Interviewer: The target is a Rieske (2Fe-2S) protein from Actinomycetota, or possibly one domain of it, and the binder is an antibody Fv.

Target sequence: MSTDNMVDVARAGDLAPNSALKVEVEGHDIALVRCDDGVFAIGNRCSHADVDLSEGEVDGCALECWLHGSQFDLRTGQPLSLPALEPVPTYRVEIVGGGDDARILIDPTPQPTAAHE

Starting design: VH: QVQLQQSGPGLVKPSQTLSLTCGISGDSIISERDKLNWLRQSPSRGLEWLGRTIPHLDPNNDYAVSMKSRITINPDTSRNQFSLQLNSVTPEDTAVYYCARRVLIRKTPGNRYTTVWGRGTLVTVSS VL: QSVLTQPPSASGTPGQRVTISCSGSSSNIALRNVNWYQQVPGKPPKLLIYYNNNRESGVSDRFSGSKSGTSASLAISGLQSEDEADYYCEARDPSGGGRVFGGGTKLTVL

Co-folded model of the target and the binder:
């Protein structure tokens, strides 16, 4: 993965385990999320309700909207539970460097959406 | 300091409806940031999650699959309470019933739910 | 027949390290956070470990949690008599409608 279109958005140490941060990259409002499987970036707008996903609970590698309890897969953006029916966009993430001082980079081009099941 | 006060009858006859109420005291008011849960515990089945509601103008309820046909959890924000109704009970529903309030707390380094449990209410289903 | 499987009992002597397992599946533990509860007789369950390996406020550092694949583990080091209790694991599982608990493990301190 090339870093040519990547934007530096955060220091790795500022993103705690099992937590989410809101970042804005080139007009995209993004939830940057750490789970046990790594660091992921998804659109920060819940597809069911107009609230920030970064304000919700990280559960494994899913993020739960706090308002109605819709859960989204961090890898695919697909809803895992009702009432949400539509996915949120996902963004490519790279981590450069090591430890807490590593930099988190995001490609603001949304990744292709997987086929809805 | 938030405390949960459970109330309801300890004896219910088979085929009737089990009804319990959980009140929230202290400085805390039920809000849409709450998950209001009921659980139960028996020697034969252990600890079971029954369901929860998120109190909202259009409440979102999740119930255990085994309970969906018989269970209702209702918030009553005006009384700062929430209730459990379990229809058509049998002796298999005999258990200690717990209410639990999960509150979303936004703290650095992130969001988590904290949980407060009620003290439990033994409900016996017997004729 | 709990969705999450725990040994029904465990034992140890004071000072020993004991582990309690929790076996789940690809639909729960593999994808979701695991919590652990301690229950002393006559009281409601008390949260010990949340989100796999974080200790709740006031919980001794003798308690630790871990998760790998479809399994989770609670470890208690420096076993003490007051650790004698029932221990439950818990996670989300969509097949059960929300949250599921293990069958519980009765820990005896000999």
């Amino acid at each position: 993965m090339s870093t040519d279109n990547m934007v530096d958005v955060a220091r790795a140490g500022d993103l705690a385990p099992n937590s989410a941060l809101k970042v804005e990259v080139e007009g995209h409002d993004i939830a940057l999320v750490r789970c046990d499987d790594g660091v992921f970036a998804i659109g920060n707008r819940c597809s069911h309700a107009d609230v920030d996903l970064s304000e919700g609970e990280v559960d494994g590698c899913a993020l739960e909207c706090w308002l109605h309890g819709s859960q989204f897969d961090l890898r695919t953006g697909q809803p895992l539970s009702l009432p949400a029916l539509e996915p949120v966009p996902t963004y490519r993430v790279e981590i450069v460097g090591g430890g807490d001082d590593a930099r988190i980079l995001i490609d603001p081009t949304p990744q292709p959406t997987a086929a809805h099941e | 300091q938030v405390q949960l006060q459970q109330s309801g009858p300890g004896l219910v006859k088979p085929s009737q409806t089990l009804s319990l109420t959980c009140g929230i005291s202290g400085d805390s008011i039920i809000s849409e940031r709450d998950k209001l849960n009921w659980l139960r515990q028996s020697p034969s089945r252990g600890l079971e999650w029954l369901g929860r509601t998120i109190p909202h103008l259009d409440p979102n309820n999740d119930y255990a699959v085994s309970m969906k046909s018989r269970i209702t959890i209702n918030p009553d924000t005006s009384r700062n309470q929430f209730s459990l109704q379990l229809n058509s009970v049998t002796p298999e529903d005999t258990a200690v019933y717990y209410c639990a309030r999960r509150v979303l707390i936004r703290k650095t380094p992130g969001n988590r739910y904290t949980t407060v449990w009620g003290r439990g209410t033994l409900v016996t289903v017997s004729s | 027949q709990s969705v999450l499987t725990q040994p029904p009992s465990a034992s140890g002597t004071p000072g020993q390290r004991v582990t309690i397992s929790c076996s789940g599946s690809s639909s729960n533990i593999a994808l979701r956070n695991v919590n652990w509860y301690q229950q002393v007789p006559g009281k409601p369950p008390k949260l010990l470990i949340y989100y796999n390996n974080n200790r709740e406020s006031g919980v001794s550092d003798r308690f630790s949690g871990s998760k790998s694949g479809t399994s989770a583990s609670l470890a208690i080091s420096g076993l003490q008599s007051e650790d004698e209790a029932d221990y439950y694991c818990e996670a989300r599982d969509p097949s059960g409608g929300g949250r599921v608990f293990g069958g519980g493990t009765k820990l005896t301190v000999l």

Where does the antibody sit?

Designer: It covers an acidic patch of target Glu55, Glu57, Asp59 and Glu64, along with a target loop bearing Trp66, Leu67 and His68. All structures and binding effects here are computed, not measured. HC and LC mark the antibody's heavy and light chain residues, numbered sequentially along each chain. The baseline is the best design so far, initially the starting one.

Interviewer: HC Arg106 forms a salt bridge with target Glu55. How does the Arg106Lys mutant bind compared with the baseline?

Designer: It is predicted to bind much as the baseline does, so arginine stays. Lysine makes the same bridge, suggesting that either positive side chain serves.

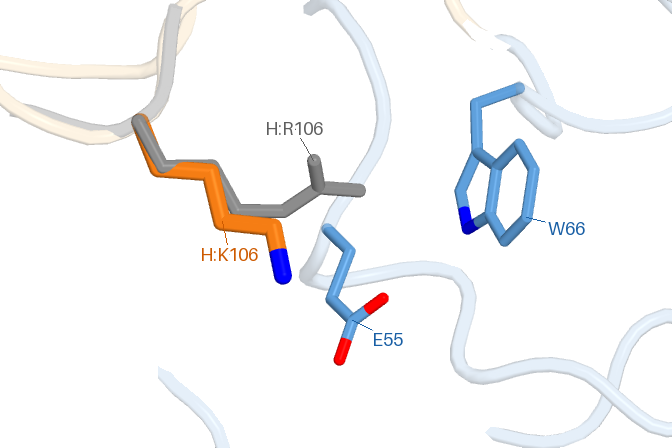
HC Arg106Lys is shown with target Glu55 and Trp66, the old side chain in gray, the new in orange and the target residues in blue. These views use one predicted model apiece and draw its polar contacts as dashes; only those that persist from model to model count as bonds in the text.

Interviewer: LC Arg32 pairs with target Asp59 and hydrogen bonds to target Gln71. If I order Arg32His, should I expect better or worse binding?

Designer: Neither; the prediction is about the same, and the swap is left out. Histidine hydrogen bonds to target Asp59 and rests against it, which may compensate for the lost salt bridge.

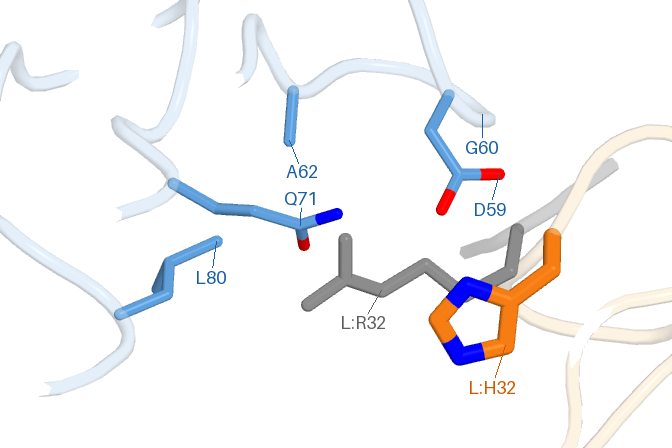
LC Arg32His is shown with target Asp59, Gln71 and nearby residues.

Interviewer: HC Arg33 lies against target Trp66. What's the verdict on Arg33Ser?

Designer: Indifferent: no real change in predicted binding, so the baseline stands. Serine still touches the tryptophan, so that contact apparently needs no long side chain.

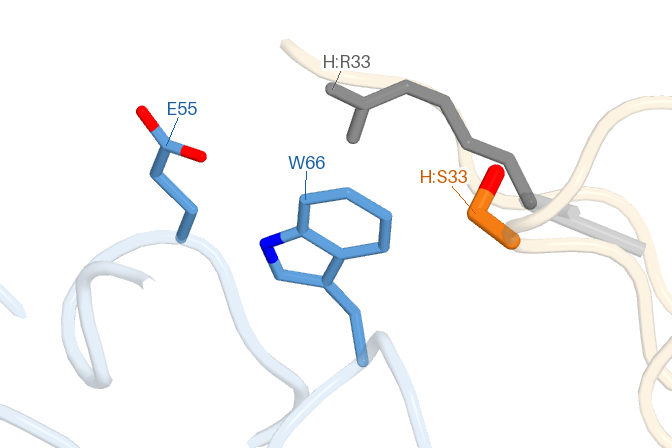
HC Arg33Ser is shown with target Glu55 and Trp66.

Interviewer: LC Arg92 makes salt bridges to target Asp59 and Glu64 and a hydrogen bond to target Gln71. Describe how Arg92Gln compares.

Designer: Its modelled binding roughly matches the baseline's, and arginine stays. Glutamine only grazes target Asp59 and Gln71. Those bridges seem dispensable, perhaps because other positive residues already meet the same acids.

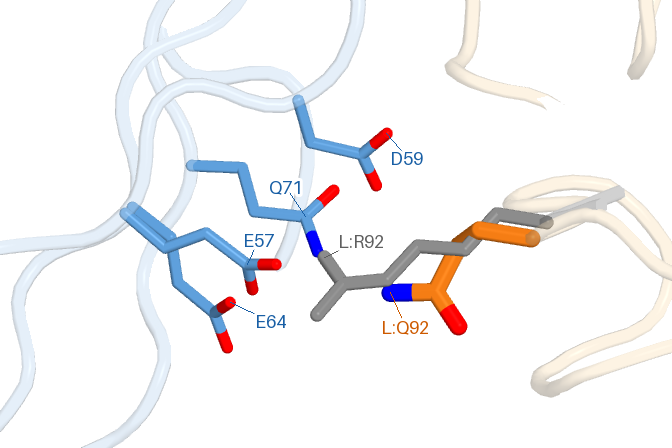
LC Arg92Gln is shown with target Glu57, Asp59, Glu64 and Gln71.

Interviewer: LC Arg99 just brushes target Glu57. Would Arg99Ser bind better or worse?

Designer: Better; predicted binding improves, and this mutant becomes the baseline. Serine has no lasting contact with the target, but LC Leu31 now nestles against target Cys61 and Leu80, while some HC contacts fall away. The benefit looks indirect, possibly from letting neighbouring loops settle differently.

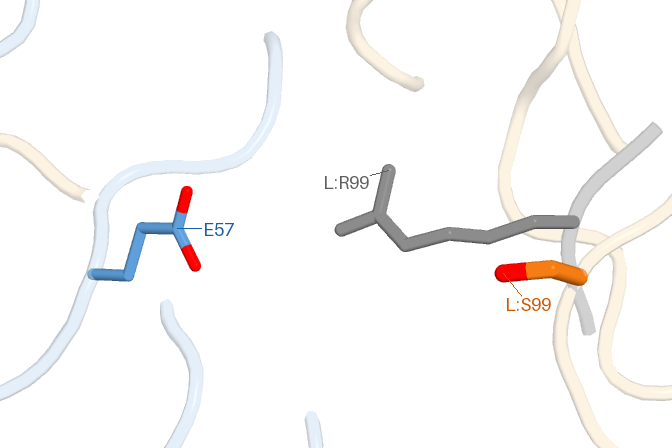
LC Arg99Ser is shown with target Glu57.

Interviewer: HC Arg102 has a salt bridge to target Glu57. What's the verdict on Arg102Lys?

Designer: Indifferent: computed binding hardly moves, so the swap isn't kept. Lysine preserves the bridge, although HC Lys35 loses its own to that glutamate. Positive charge seems to be what matters here.

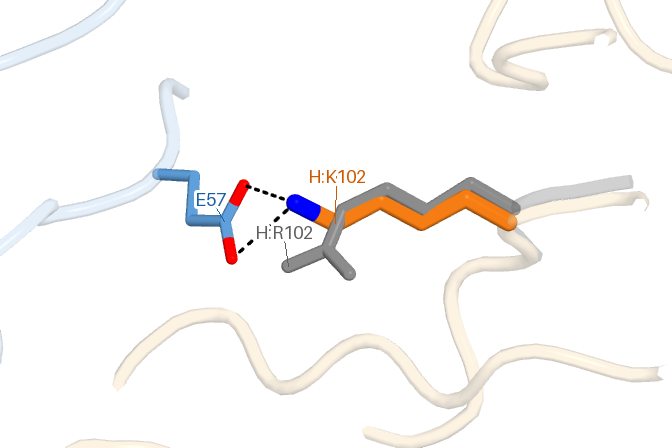
HC Arg102Lys is shown with target Glu57.

Interviewer: HC Asn60 rests against target His68 and hydrogen bonds to its backbone. How does Asn60Leu compare with the baseline?

Designer: It is predicted to bind far more weakly and is dropped. Leucine still touches the histidine, but its side chain cannot hydrogen bond, and HC Ile54 and His56 lose their contact with that residue too. The asparagine probably anchors this whole antibody loop.

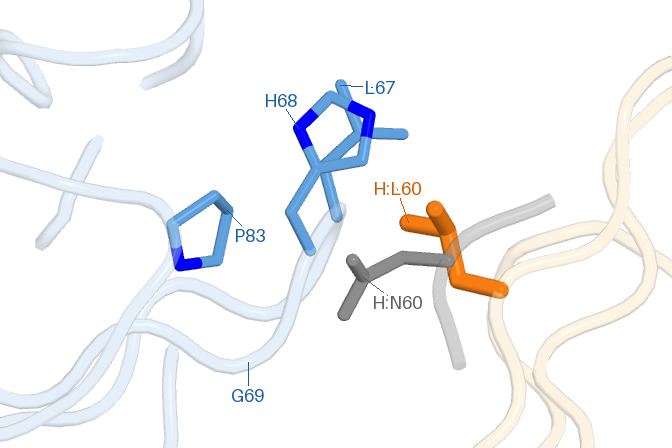
HC Asn60Leu is shown with target Leu67, His68, Gly69 and Pro83.

Interviewer: In the current baseline, HC Arg33 bridges to target Glu55 as well as touching target Trp66. Is Arg33Phe a better or worse one to order?

Designer: Worse; predicted binding drops, so arginine remains. Phenylalanine meets the tryptophan but cannot pair with the glutamate. Serine was tolerated in the starting design, which lacked that bridge, so the cost could come from losing the bridge or from accommodating a rigid ring.

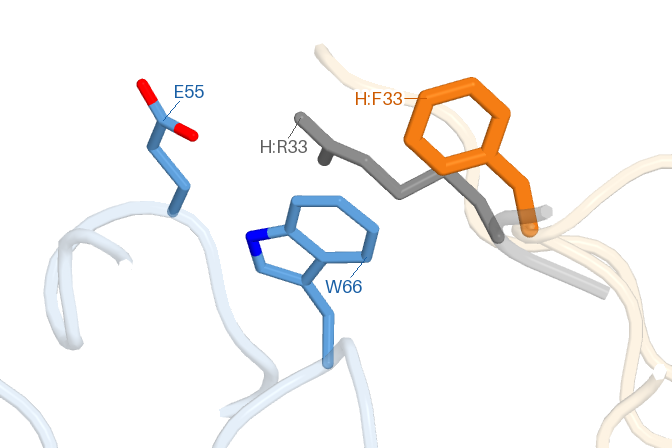
HC Arg33Phe is shown with target Glu55 and Trp66.

Interviewer: Returning to HC Arg102 and its bridge to target Glu57, what's the verdict on Arg102Phe?

Designer: Unfavorable: weaker predicted binding, and the baseline holds. Phenylalanine finds no stable contact, and although LC Arg92 picks up the glutamate, HC Asn111 loses hydrogen bonds to the target backbone. Together with the lysine result, this suggests the position needs a positive charge.

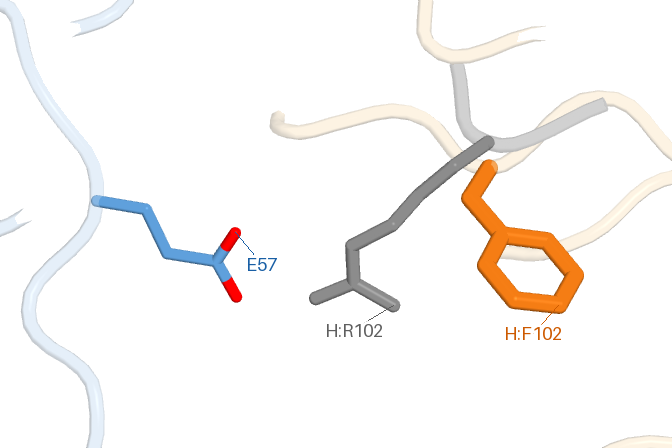
HC Arg102Phe is shown with target Glu57.

Interviewer: LC Asn33 hydrogen bonds to the backbone of target Val58 and Gly60, while its own backbone bonds to target Asp59. Describe how Asn33Arg binds.

Designer: Far more weakly than the baseline in the prediction, so it is discarded. Arginine keeps the target Asp59 contacts and gains a salt bridge to target Glu57, but loses both bonds to the target backbone. HC Ile54 and His56 also lose touch with target His68. The long side chain may shift the antibody's seating more than a new charge pair can repay.

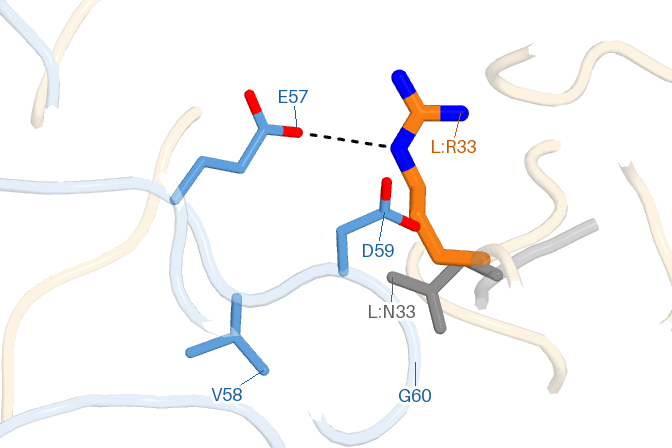
LC Asn33Arg is shown with target Glu57, Val58, Asp59 and Gly60.

Interviewer: HC Ile54 sits against target Leu67 and His68. If I order Ile54Phe, is binding likely to be better or worse?

Designer: Better; modelled binding improves, and the swap joins LC Arg99Ser in the baseline. Phenylalanine keeps both contacts and reaches target Gly69, while the HC Asp58 backbone gains a hydrogen bond to target His68. The broader ring probably covers this loop more fully.

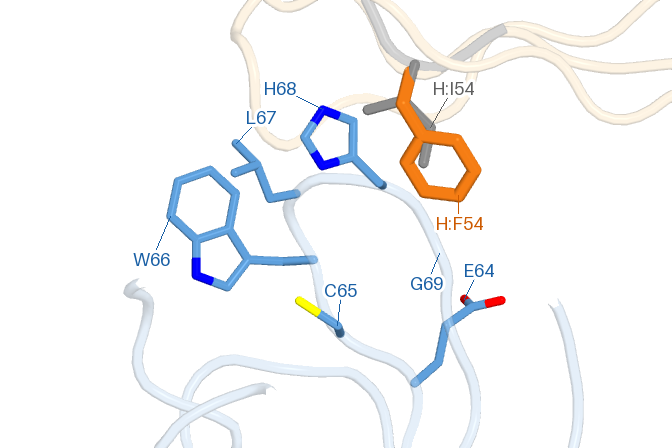
HC Ile54Phe is shown with the target stretch from Glu64 to Gly69.

Interviewer: HC Gly110 only skims target Ser19 and Ala20. What's the verdict on Gly110Arg?

Designer: Indifferent: no real change is predicted, and glycine stays. Arginine hydrogen bonds to the backbone of target Pro17, but HC Asn111 loses its bonds to the backbone of target Glu55 and Gly56. Gains and losses may cancel.

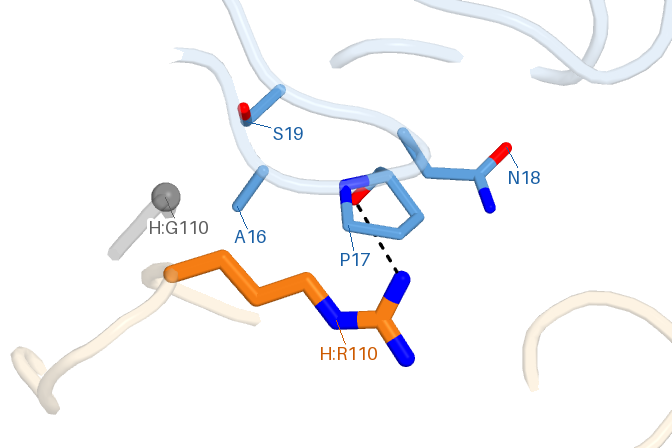
HC Gly110Arg is shown with target Ala16, Pro17, Asn18 and Ser19, the old binder overlaid on the new pose.

Interviewer: HC Arg52 forms a salt bridge with target Glu64. How does the Arg52Ser mutant compare?

Designer: It is expected to bind more weakly than the baseline and isn't kept. Serine makes no persistent contact, and HC Lys35 loses its bridges to target Glu57 and Glu64. HC Arg102 and LC Arg92 take up the latter acid, apparently without making up the difference.

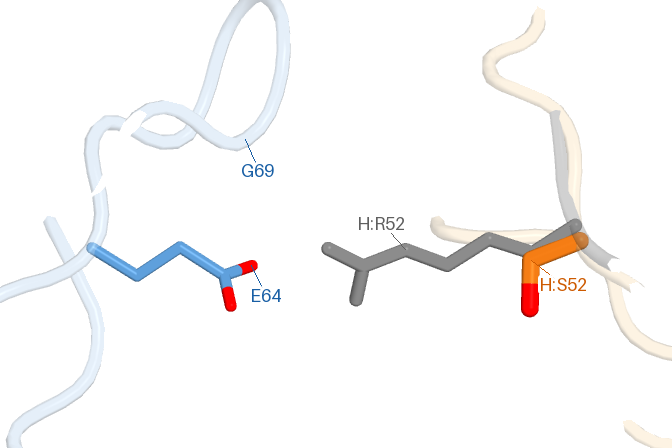
HC Arg52Ser is shown with target Glu64 and Gly69.

Interviewer: LC Pro94 makes glancing contact with target Leu80. Does Pro94Arg bind better or worse?

Designer: Neither; computed binding is about the same, so proline remains. Arginine lies more fully against the leucine, but hydrogen bonds from HC Asp58 to target His68 and from LC Asn33 to target Val58 disappear, perhaps offsetting that gain.

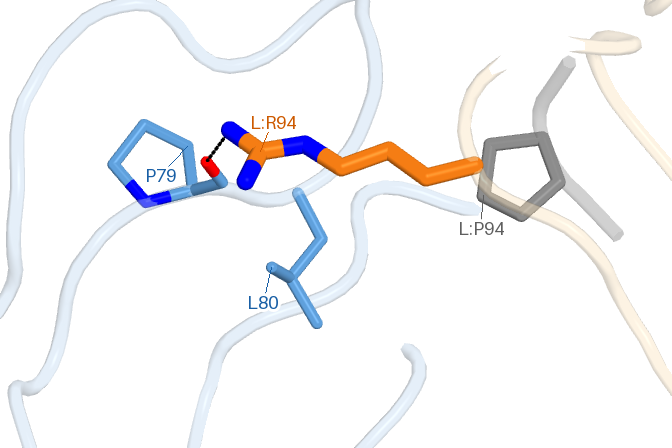
LC Pro94Arg is shown with target Pro79 and Leu80.

Interviewer: Back at HC Arg52, paired with target Glu64, what's the verdict on Arg52Lys?

Designer: Unfavorable: weaker binding is predicted, and arginine stays. Lysine retains the salt bridge, so the contacts don't explain the drop. Since serine also falls short, arginine's reach or flat, branched tip may matter beyond its charge.

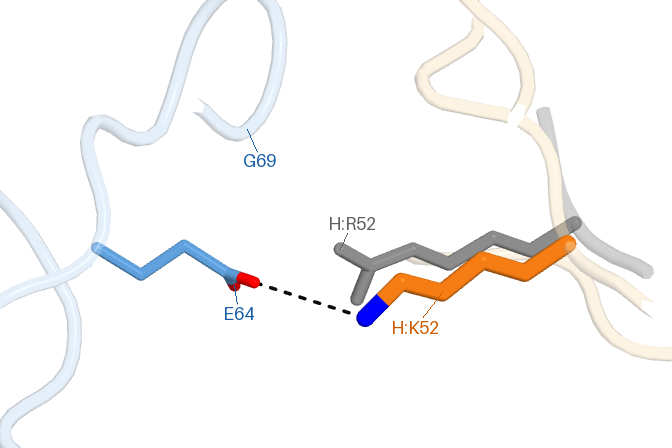
HC Arg52Lys is shown with target Glu64 and Gly69.

Interviewer: HC Phe54 touches target Leu67, His68 and Gly69. Describe how Phe54Tyr compares.

Designer: It is predicted to bind more tightly and becomes the baseline. Tyrosine gives up target Leu67 but keeps the other two contacts, and it touches and hydrogen bonds to target Glu64. That acid's salt bridge with HC Arg52 gives way to one with LC Arg92. The hydroxyl likely lets a single side chain engage both the loop and the acidic patch.

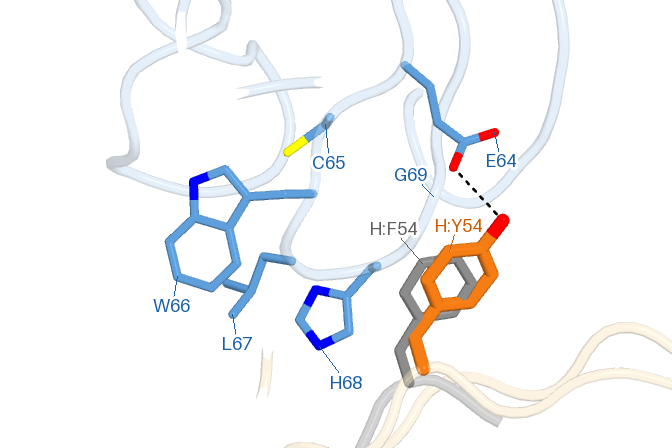
HC Phe54Tyr is shown with the target stretch from Glu64 to Gly69.

Interviewer: LC Asn33 still bonds to target Val58, Asp59 and Gly60. Would Asn33Ser be a better or worse one to order?

Designer: Neither; predicted binding is about the same, so asparagine stays. Serine loses the bond to target Val58 but keeps the others. Set beside arginine, it suggests that a small polar side chain suits this spot.

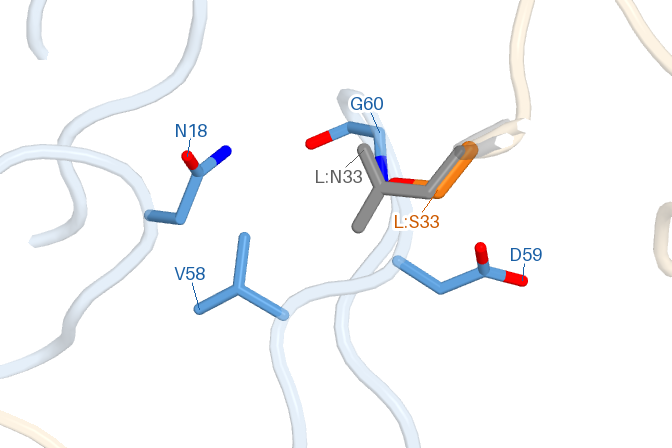
LC Asn33Ser is shown with target Asn18, Val58, Asp59 and Gly60.

Interviewer: Which design comes out best overall?

Designer: The one carrying LC Arg99Ser and HC Ile54Tyr, the latter reached through phenylalanine. It is predicted to bind far better than the start, with a confidently modelled interface.

Final design: VH: QVQLQQSGPGLVKPSQTLSLTCGISGDSIISERDKLNWLRQSPSRGLEWLGRTYPHLDPNNDYAVSMKSRITINPDTSRNQFSLQLNSVTPEDTAVYYCARRVLIRKTPGNRYTTVWGRGTLVTVSS VL: QSVLTQPPSASGTPGQRVTISCSGSSSNIALRNVNWYQQVPGKPPKLLIYYNNNRESGVSDRFSGSKSGTSASLAISGLQSEDEADYYCEARDPSGGGSVFGGGTKLTVL

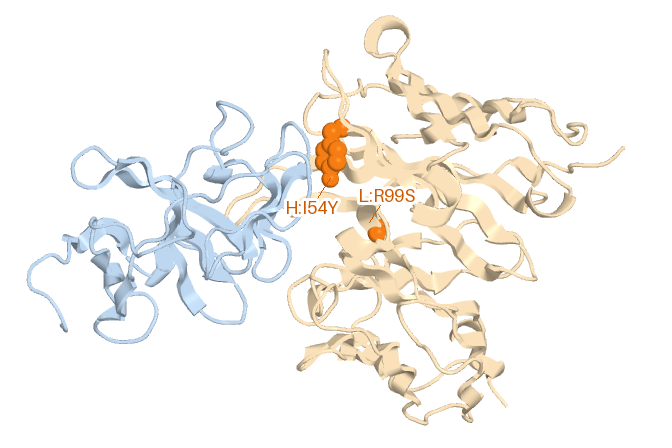
The final complex is shown with the target in pale blue, the binder in pale orange, and the changed side chains, HC Tyr54 and LC Ser99, as orange spheres.

Interviewer: So what does this target want from a binder?

Designer: The predictions favor compact polar side chains that hydrogen bond to its backbone: HC Asn60 at target His68, and asparagine or serine at LC 33 beside target Gly60. They favor an aromatic ring at HC 54, preferably tyrosine, which also bonds to target Glu64.

Facing the acids, they favor arginine or lysine at HC 102, with HC Lys35 supplying further bridges. Arginine is preferred at HC 52, although its bridge is absent from the final model. More positive charge isn't automatically helpful: serine beats arginine at LC 99, and new arginines at HC 110 or LC 94 bring no clear gain.

The predictions argue against phenylalanine at HC 33 or HC 102, and most strongly against leucine at HC 60 or arginine at LC 33, both of which sacrifice hydrogen bonds to the target's backbone.